# Minibinder design against a Pseudomonas DUF1190 domain-containing protein

This site on a DUF1190 domain-containing protein from Pseudomonas mixes exposed hydrophobic side chains with polar groups and charges, spread largely over strands and loops. A 70-residue helical minibinder has to cover the greasy parts without stranding the polar ones. All structures and binding effects here, however plausible, come from computation and not from measurement.

Target sequence: MKRSKCLHLVLLGASPLIMTGCNDKPETGFLYRDPLDCQSGGLFKAGLCEQEYARVLALHRQIAPRYTTQADCEADFGSARCQGVDQVSGAYAPLLSGYLLGTVPVSATGSQGQRLDWLEQRFPSEPLYQGLGDDHLRSNCNEYVGRRSGPLLVSNALTRIRPAPHVQRGGFGLKASALCSQGG

Starting binder: MSEEVRRRLSEAFDAPDSIARNLLVATLVHFGYDPDWIEDSDEESVDEAFESISPEDFRAFAESFKRLRQ

Predicted starting complex, target first:
Amino acid sequence: MKRSKCLHLVLLGASPLIMTGCNDKPETGFLYRDPLDCQSGGLFKAGLCEQEYARVLALHRQIAPRYTTQADCEADFGSARCQGVDQVSGAYAPLLSGYLLGTVPVSATGSQGQRLDWLEQRFPSEPLYQGLGDDHLRSNCNEYVGRRSGPLLVSNALTRIRPAPHVQRGGFGLKASALCSQGG
Amino acid sequence: MSEEVRRRLSEAFDAPDSIARNLLVATLVHFGYDPDWIEDSDEESVDEAFESISPEDFRAFAESFKRLRQ
């Protein structure tokens, strides 16, 4: 079922708003800078923190923003915060700054007594990037996600993986978002 | 956080009391509360928000989340 946008429930605080006639609600995600940060919060064991981080690293190699020069990348992410990408000729990308945890493992006993494991996919875990000038973590399309480790509400725009944007000169923000919107 | 809320969280998640606040925040965010509101509000208001959650919905969330911690 495709989710529709719903009102963010946070403004009332004492009672969540659940929109009648809207089948979507924001997803719960978890923001961490690295597996140690994930473990420090006490909500997840080290194994899950590391497993999801490994998945995010693999995705990061595919979807991190791409720049034609190191100087343009560093203008957005800072000195020494960018590296060459082997999979795209002449491209540079920012280093991974953190991750948004959106997929959780589930275990059950199957009908034949065997152990079955699967992931409960609220949304795929994804890489996050910190730009120059603040402590905000942002998606590969420069959409703000959060700055504080731990749980947060995640808009539906962040629950779908986007391809790598290609950024000409600085301005990761608006240009990257426009390219992701055109991603088709 | 009241002792009753703490006990409910620790029991439902099978977790030490030392992370009960983190579990409260995760629960409230899951049910639509703003983390900033949770941080800024007095203890009674936050406890009332938690207590307004259906026990069935809380138990289902706690069971799903508890597996993540194993």
């Amino acid at each position: 079922m495709k989710r529709s946008k719903c009102l963010h429930l946070v403004l009332l605080g004492a009672s969540p708003l659940i929109m009648t006639g809207c089948n979507d609600k924001p997803e719960t995600g978890f923001l961490y800078r690295d597996p140690l940060d994930c473990q420090s919060g006490g909500l997840f064991k080290a194994g899950l923190c590391e497993q999801e981080y490994a998945r995010v690293l693999a995705l990061h190699r595919q979807i991190a923003p791409r720049y034609t020069t190191q100087a343009d990348c560093e203008a957005d992410f800072g000195s020494a915060r960018c590296q060459g990408v082997d999979q795209v000729s002449g491209a540079y990308a920012p280093l991974l700054s953190g991750y948004l945890l959106g997929t959780v493992p589930v275990s059950a006993t199957g009908s034949q007594g065997q152990r079955l494991d699967w992931l409960e996919q609220r949304f795929p875990s994804e890489p996050l990037y910190q730009g120059l000038g603040d402590d905000h973590l942002r998606s590969n399309c420069n959409e703000y996600v959060g700055r504080r480790s731990g749980p947060l509400l995640v808009s539906n725009a962040l629950t779908r993986i986007r391809p790598a944007p290609h950024v000409q000169r600085g301005g990761f923000g608006l240009k990257a978002s426009a390219l992701c919107s055109q991603g088709g | 956080m009241s002792e009753e809320v703490r006990r409910r969280l620790s029991e439902a998640f099978d977790a030490p009391d030392s992370i009960a606040r983190n579990l409260l925040v995760a629960t409230l965010v899951h049910f639509g509360y703003d983390p900033d509101w949770i941080e800024d509000s007095d203890e009674e208001s936050v406890d009332e928000a938690f207590e307004s959650i259906s026990p069935e919905d809380f138990r289902a969330f706690a069971e799903s989340f508890k597996r993540l911690r194993q």

At the start, binder helix 2 lies against target L43 and P151 to L153, helix 5 meets target F30, L43 and F44, and binder D36 pairs with target R148. Substitutions are always in the binder, and each candidate is made from and compared with the baseline, the best design so far.

## 1. L23->V/V29->A

L23->V/V29->A gives a poorer predicted binder, so the starting design stays. In helix 2, L23 rests against target L43 and V29 covers target P151, L152 and L153. The candidate has no reliable placement on the target. Both side chains shrink, probably reducing hydrophobic burial, but their effects cannot be separated.

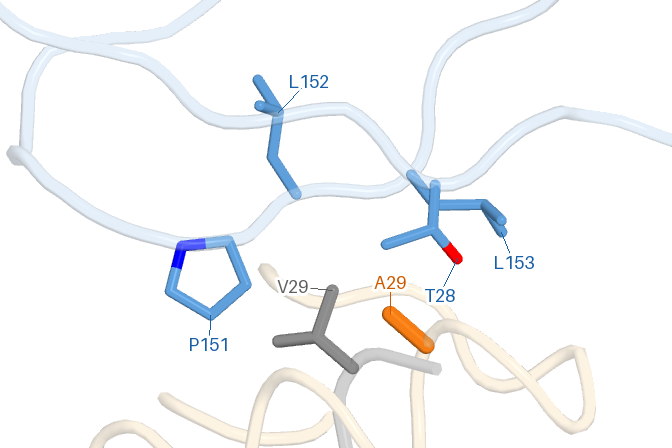
V29->A beside target T28, P151, L152 and L153, with the old side chain gray, the new one orange and target residues blue. Only one of the repeated predictions is pictured each time, with dashes for its possible hydrogen bonds; only those that persist from model to model count as bonds in the text.

## 2. F65->M

With F65->M, computed binding goes up, and this becomes the baseline. The helix 5 phenylalanine touches target F30 and L43, whereas methionine touches target F30 and F44. Its flexible chain may fit better between the two rings. The binder also shifts: its H30 gains a hydrogen bond to target T28, while its L68 leaves target P105 and its R69 loses a hydrogen bond to the target G42 backbone.

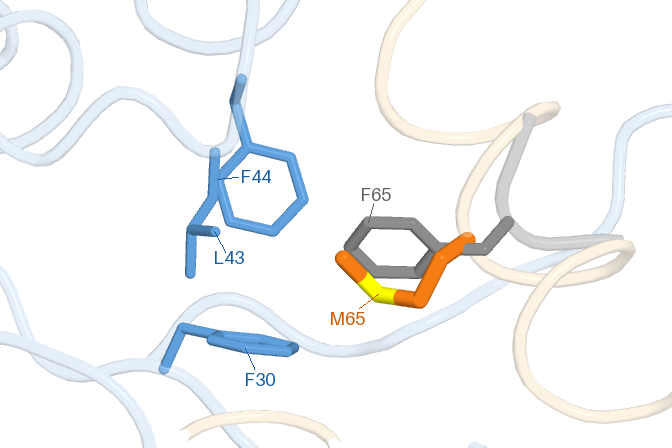
F65->M with target F30, L43 and F44.

## 3. D57->E/R67->E

D57->E/R67->E is predicted to be highly advantageous and is carried forward. Neither helix 5 residue has a steady target contact in the baseline. Afterwards, E57 forms a salt bridge with target R3, plausibly through its longer reach, and E67 grazes target V106 and S107. The added negative charge may also suit nearby basic groups, though neither substitution can be credited alone.

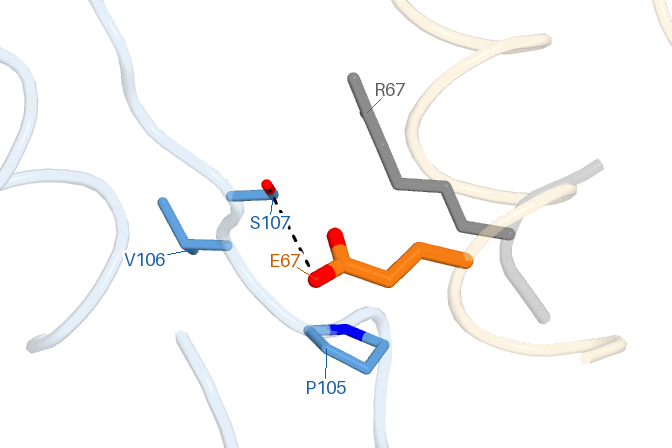
R67->E with target P105, V106 and S107.

## 4. A26->H/L68->I

A26->H/L68->I is predicted to be very damaging and is dropped. Binder A26 sits against target P151, and binder L68 against target F44 and L48. No dependable complex emerges for the candidate. Histidine may crowd the proline, or β-branched isoleucine may fit poorly in helix 5.

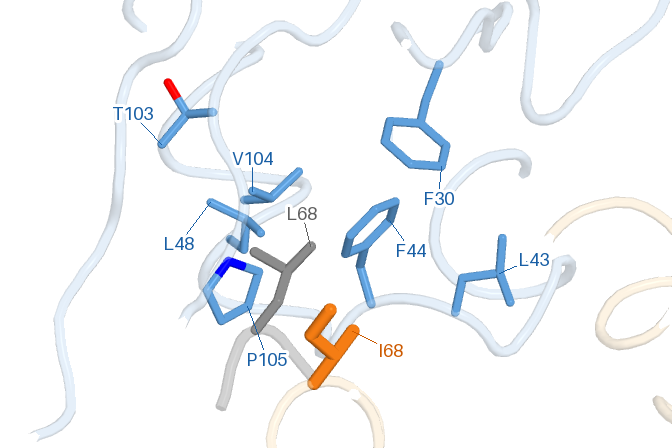
L68->I with target residues including F44, L48 and T103.

## 5. G32->I

G32->I sends computed binding sharply down, leaving the baseline unchanged. The glycine, in the loop after helix 2, only brushes target L153. Isoleucine finds no steady partner, and the binder sits in a different orientation. The loop may need backbone angles that are easy for glycine and costly for a branched residue.

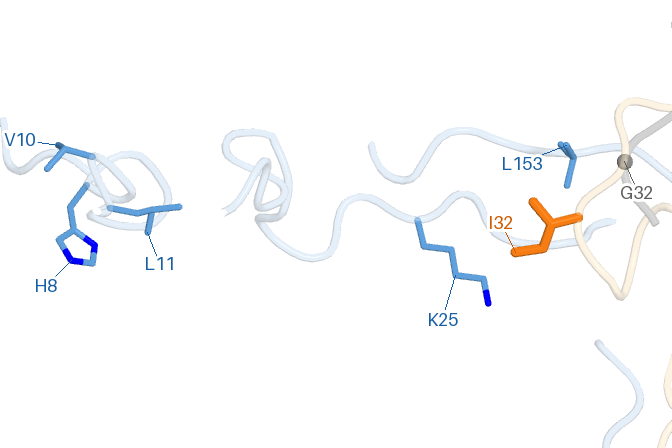
G32->I with target H8, V10, L11, K25 and L153.

## 6. E4->D/H30->F

The E4->D/H30->F candidate is predicted to bind much more weakly and is set aside. Binder position 4, in helix 1, has no steady contact in either form. In helix 2, phenylalanine cannot make the hydrogen bond from H30 to target T28. The binder shifts, bringing its V29 onto target L153 but separating its N22, A26 and M65 from target L43, P151 and F30, respectively.

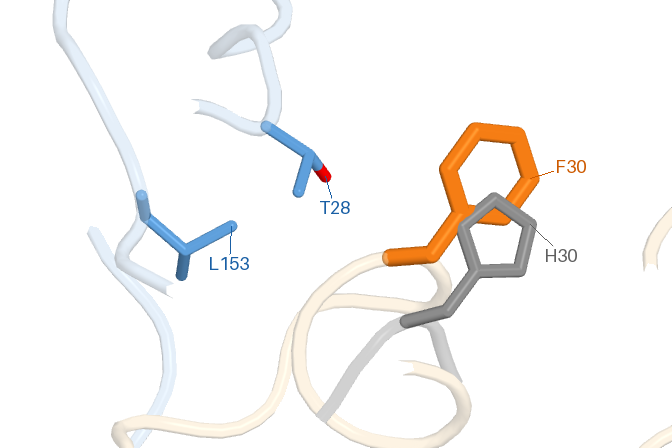
H30->F with target T28 and L153.

## 7. W37->I/E57->D

W37->I/E57->D is predicted to be very harmful and is not kept. Binder E57 pairs with target R3 in the baseline, and the shorter aspartate may not reach. W37, in helix 3, has no steady target contact there but could support the binder's fold. The candidate's position is too uncertain to tell these explanations apart.

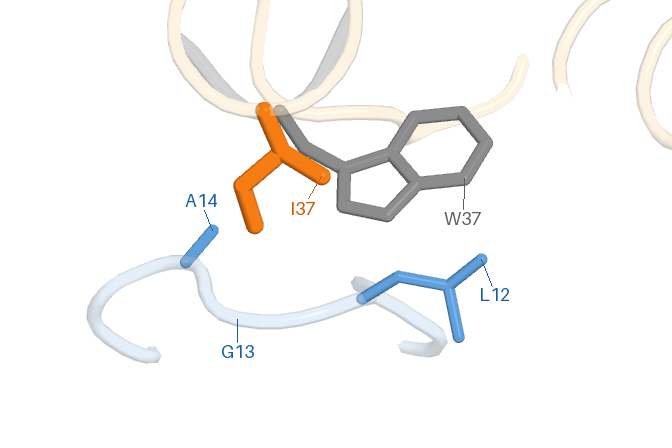
W37->I, overlaid on the baseline pose, with target L12, G13 and A14.

## 8. A26->N/Q70->E

Computed binding falls steeply with A26->N/Q70->E, and the baseline holds. No trustworthy binding mode is found. Asparagine puts a larger, polar group where binder A26 meets the nonpolar ring of target P151. The terminal Q70 only skims target K45, so glutamate there looks less disruptive, but neither substitution is isolated.

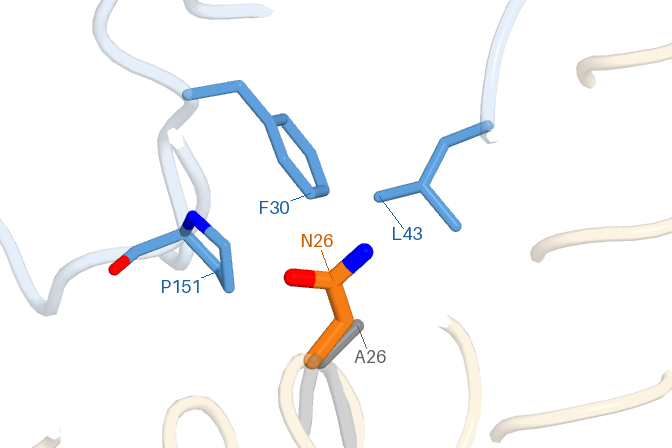
A26->N, overlaid on the baseline pose, with target F30, L43 and P151.

## 9. H30->F

H30->F alone makes a far poorer predicted binder and is discarded. The ring makes only glancing contact with target T28, without the hydrogen bond. Binder N22, A26 and M65 lose the same contacts as in candidate 6, so E4->D is not needed to explain that result. New contacts from binder M65 to target L43 and from binder R69 to the target G42 backbone apparently do not compensate.

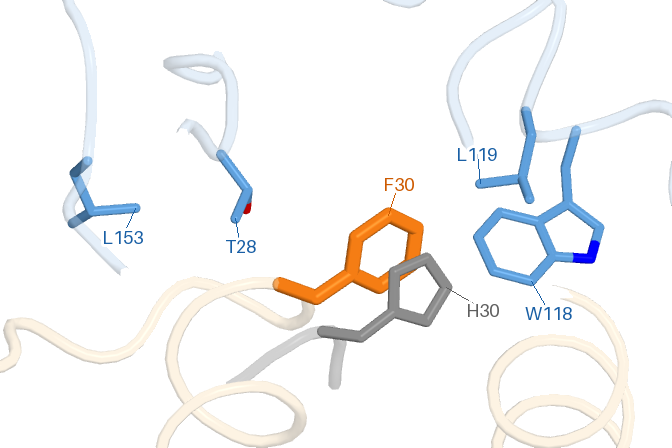
H30->F with target T28, W118, L119 and L153.

## 10. V25->A

V25->A is predicted to be severely damaging, so valine stays. This helix 2 residue lies against target P151, and with alanine the binder has no well-defined placement. Removing two methyl groups probably leaves too little nonpolar surface against the proline.

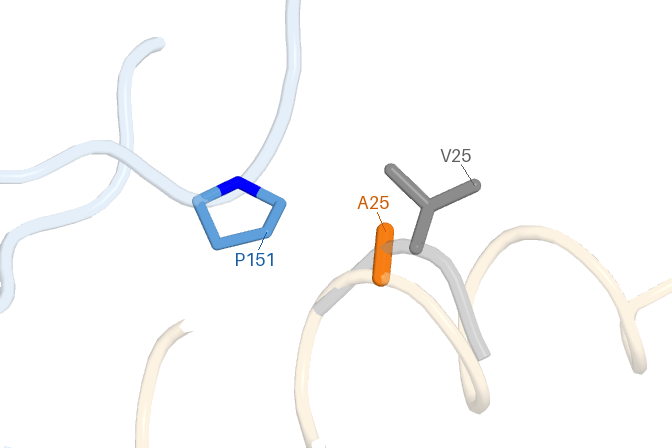
V25->A with target P151.

## 11. E67->Y

E67->Y is predicted to bind far more weakly and is not adopted. Glutamate lightly touches target V106 and S107, while tyrosine leans against target D117. The binder moves, gaining contacts with target L152, L153 and R148, but its N22 and L23 leave target L43 and its H30 loses the bond to target T28. The bulky ring may draw the binder away from more valuable contacts.

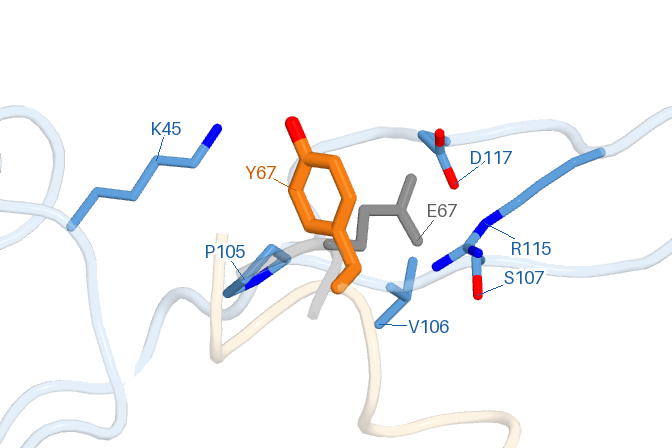
E67->Y with target residues including V106, S107 and D117.

## 12. N22->H

With N22->H, computed binding drops a long way, and asparagine is retained. In helix 2, N22 hydrogen-bonds to the target G41 backbone and nestles against target L43. The histidine candidate cannot be placed with any certainty. Its larger ring can form hydrogen bonds, but probably lacks the right geometry for this loop.

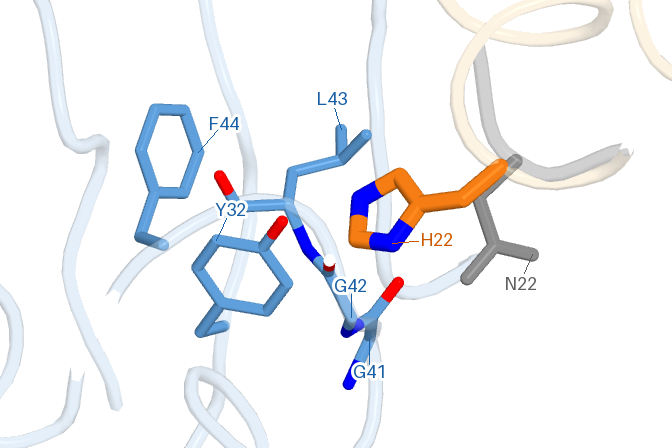
N22->H, overlaid on the baseline pose, with target residues including G41, G42 and L43.

## 13. M65->R

M65->R is predicted to be strongly harmful and is dropped. Methionine contacts target F30 and F44, while the arginine candidate has no reliable bound arrangement. Both side chains are long and flexible, so the likely problem is burying a charge in a patch that accommodates nonpolar methionine or, less well, phenylalanine.

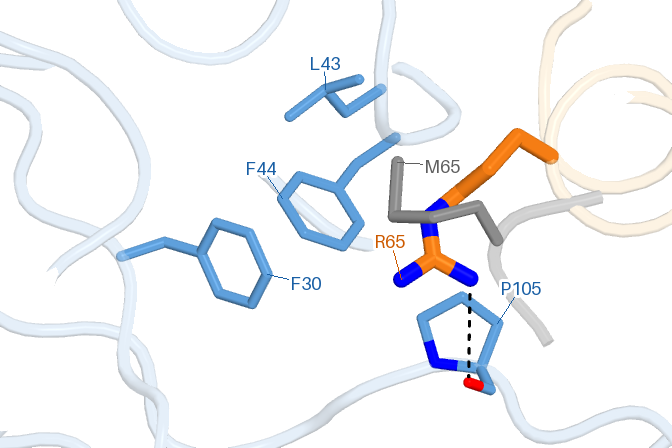
M65->R with target F30, L43, F44 and P105.

## 14. H30->Q/E67->Q

The H30->Q/E67->Q candidate is a much poorer predicted binder, and the baseline stands. It replaces the histidine bonded to target T28 and neutralizes the glutamate near target V106 and S107. No convincing complex results, and the pair alone does not show which substitution is responsible.

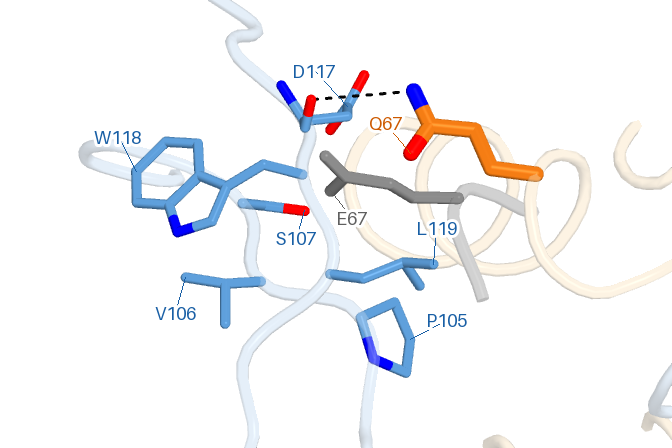
E67->Q with target residues including V106, S107 and W118.

## 15. H30->Q

H30->Q by itself lowers computed binding greatly and is not kept. Glutamine lies against target W118 instead of bonding to target T28. The shifted binder gains contacts with target L152, L153 and the K45 backbone, but its N22 and R69 lose contacts with target L43. Polarity alone seems insufficient, and histidine's shape probably matters. This substitution could account for candidate 14, leaving the effect of E67->Q unknown.

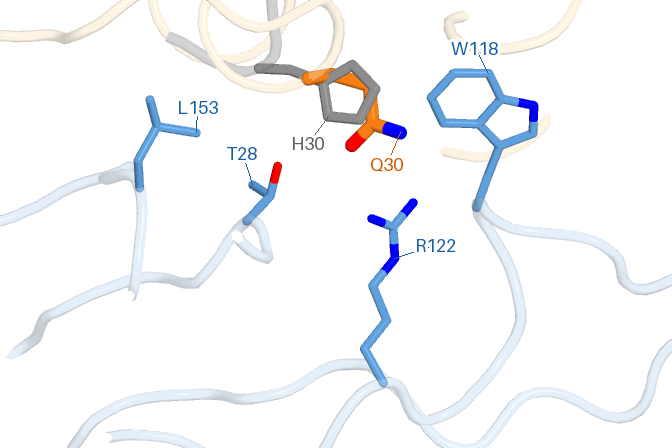
H30->Q with target T28, W118, R122 and L153.

## 16. F31->I/R69->M

F31->I/R69->M is predicted to be helpful and becomes the baseline. In helix 2, F31 grazes target R3, whereas isoleucine has no steady contact. In helix 5, R69 bonds to the target L43 backbone and touches target L43 and F44, whereas methionine only skims target L43 and K45. The binder shifts, and its I19 leaves target G42. These losses do not explain the gain, though removing a positive charge near target K45 might contribute.

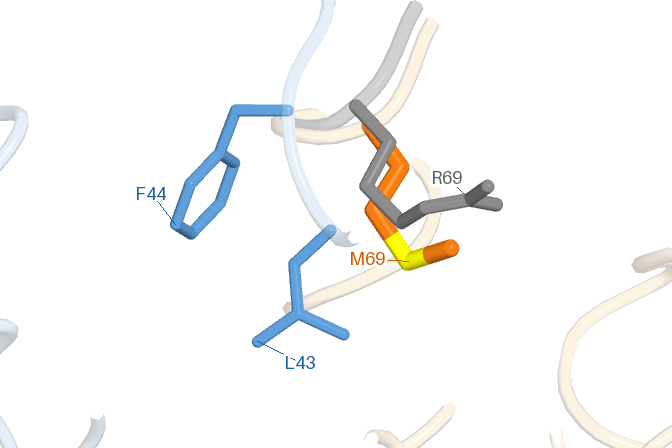
R69->M with target L43 and F44.

## 17. A26->Q/H30->W

A26->Q/H30->W is predicted to bind much more weakly and is set aside. Both helix 2 residues grow, one facing target P151 and the other replacing the hydrogen-bond partner of target T28. The candidate has no dependable placement. Crowding or loss of that bond could each be the cause.

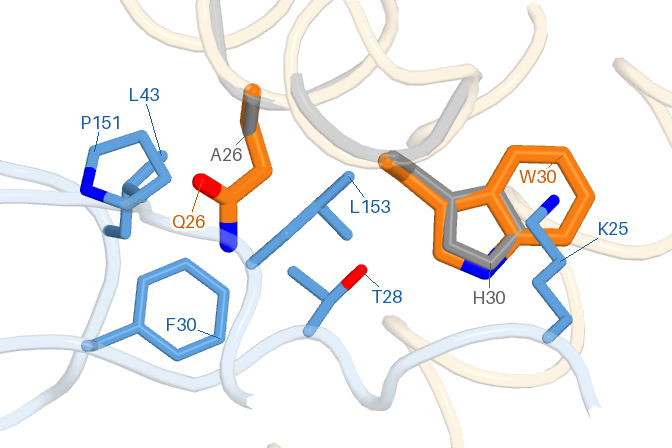
A26->Q/H30->W, overlaid on the baseline pose, with target residues including T28, F30 and P151.

## The final design

Candidate 16 is the best overall and a far better predicted binder than the start. It carries F31->I/D57->E/F65->M/R67->E/R69->M, and its interface is modelled with confidence.

Final binder: MSEEVRRRLSEAFDAPDSIARNLLVATLVHIGYDPDWIEDSDEESVDEAFESISPEEFRAFAESMKELMQ

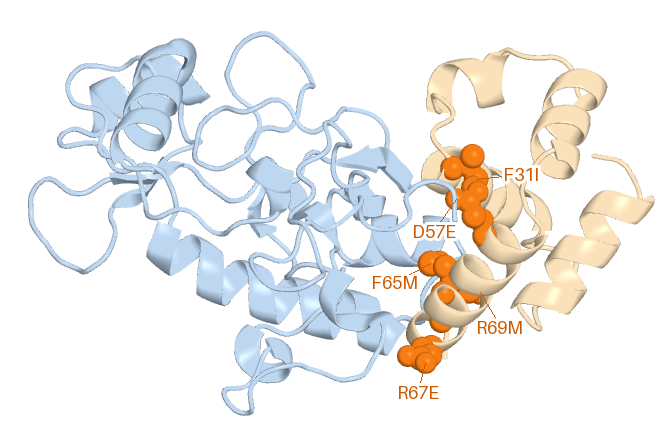
The final complex, with the target pale blue, the binder pale orange and side chains that differ from the start as orange spheres.

## What this target wants

The predictions favor a closely fitted helix 2 with two polar anchors: binder N22 to the target G41 backbone and binder H30 to target T28. Around them, nonpolar L23, A26 and V29 of the binder cover target L43, P151 and L152. Binder V25 is worth keeping, although it is not among the final contacts. A small residue at binder position 26 looks safest, but larger ones appear only in paired substitutions.

In helix 5, the predictions favor flexible, nonpolar M65 against target F30 and F44, with binder L68 against target F44 and T103. Acidic residues suit the periphery. Binder D36 and E39 pair with target R148, and the glutamates at binder positions 57 and 67 are favored together, with E67 ending up against target W118.

The computed results argue against replacing either polar anchor, trimming the hydrophobic face of helix 2, or placing arginine at binder position 65, tyrosine at 67 or isoleucine at 32. New contacts elsewhere do not appear to repay the loss of the helix 2 contacts with target T28 and L43.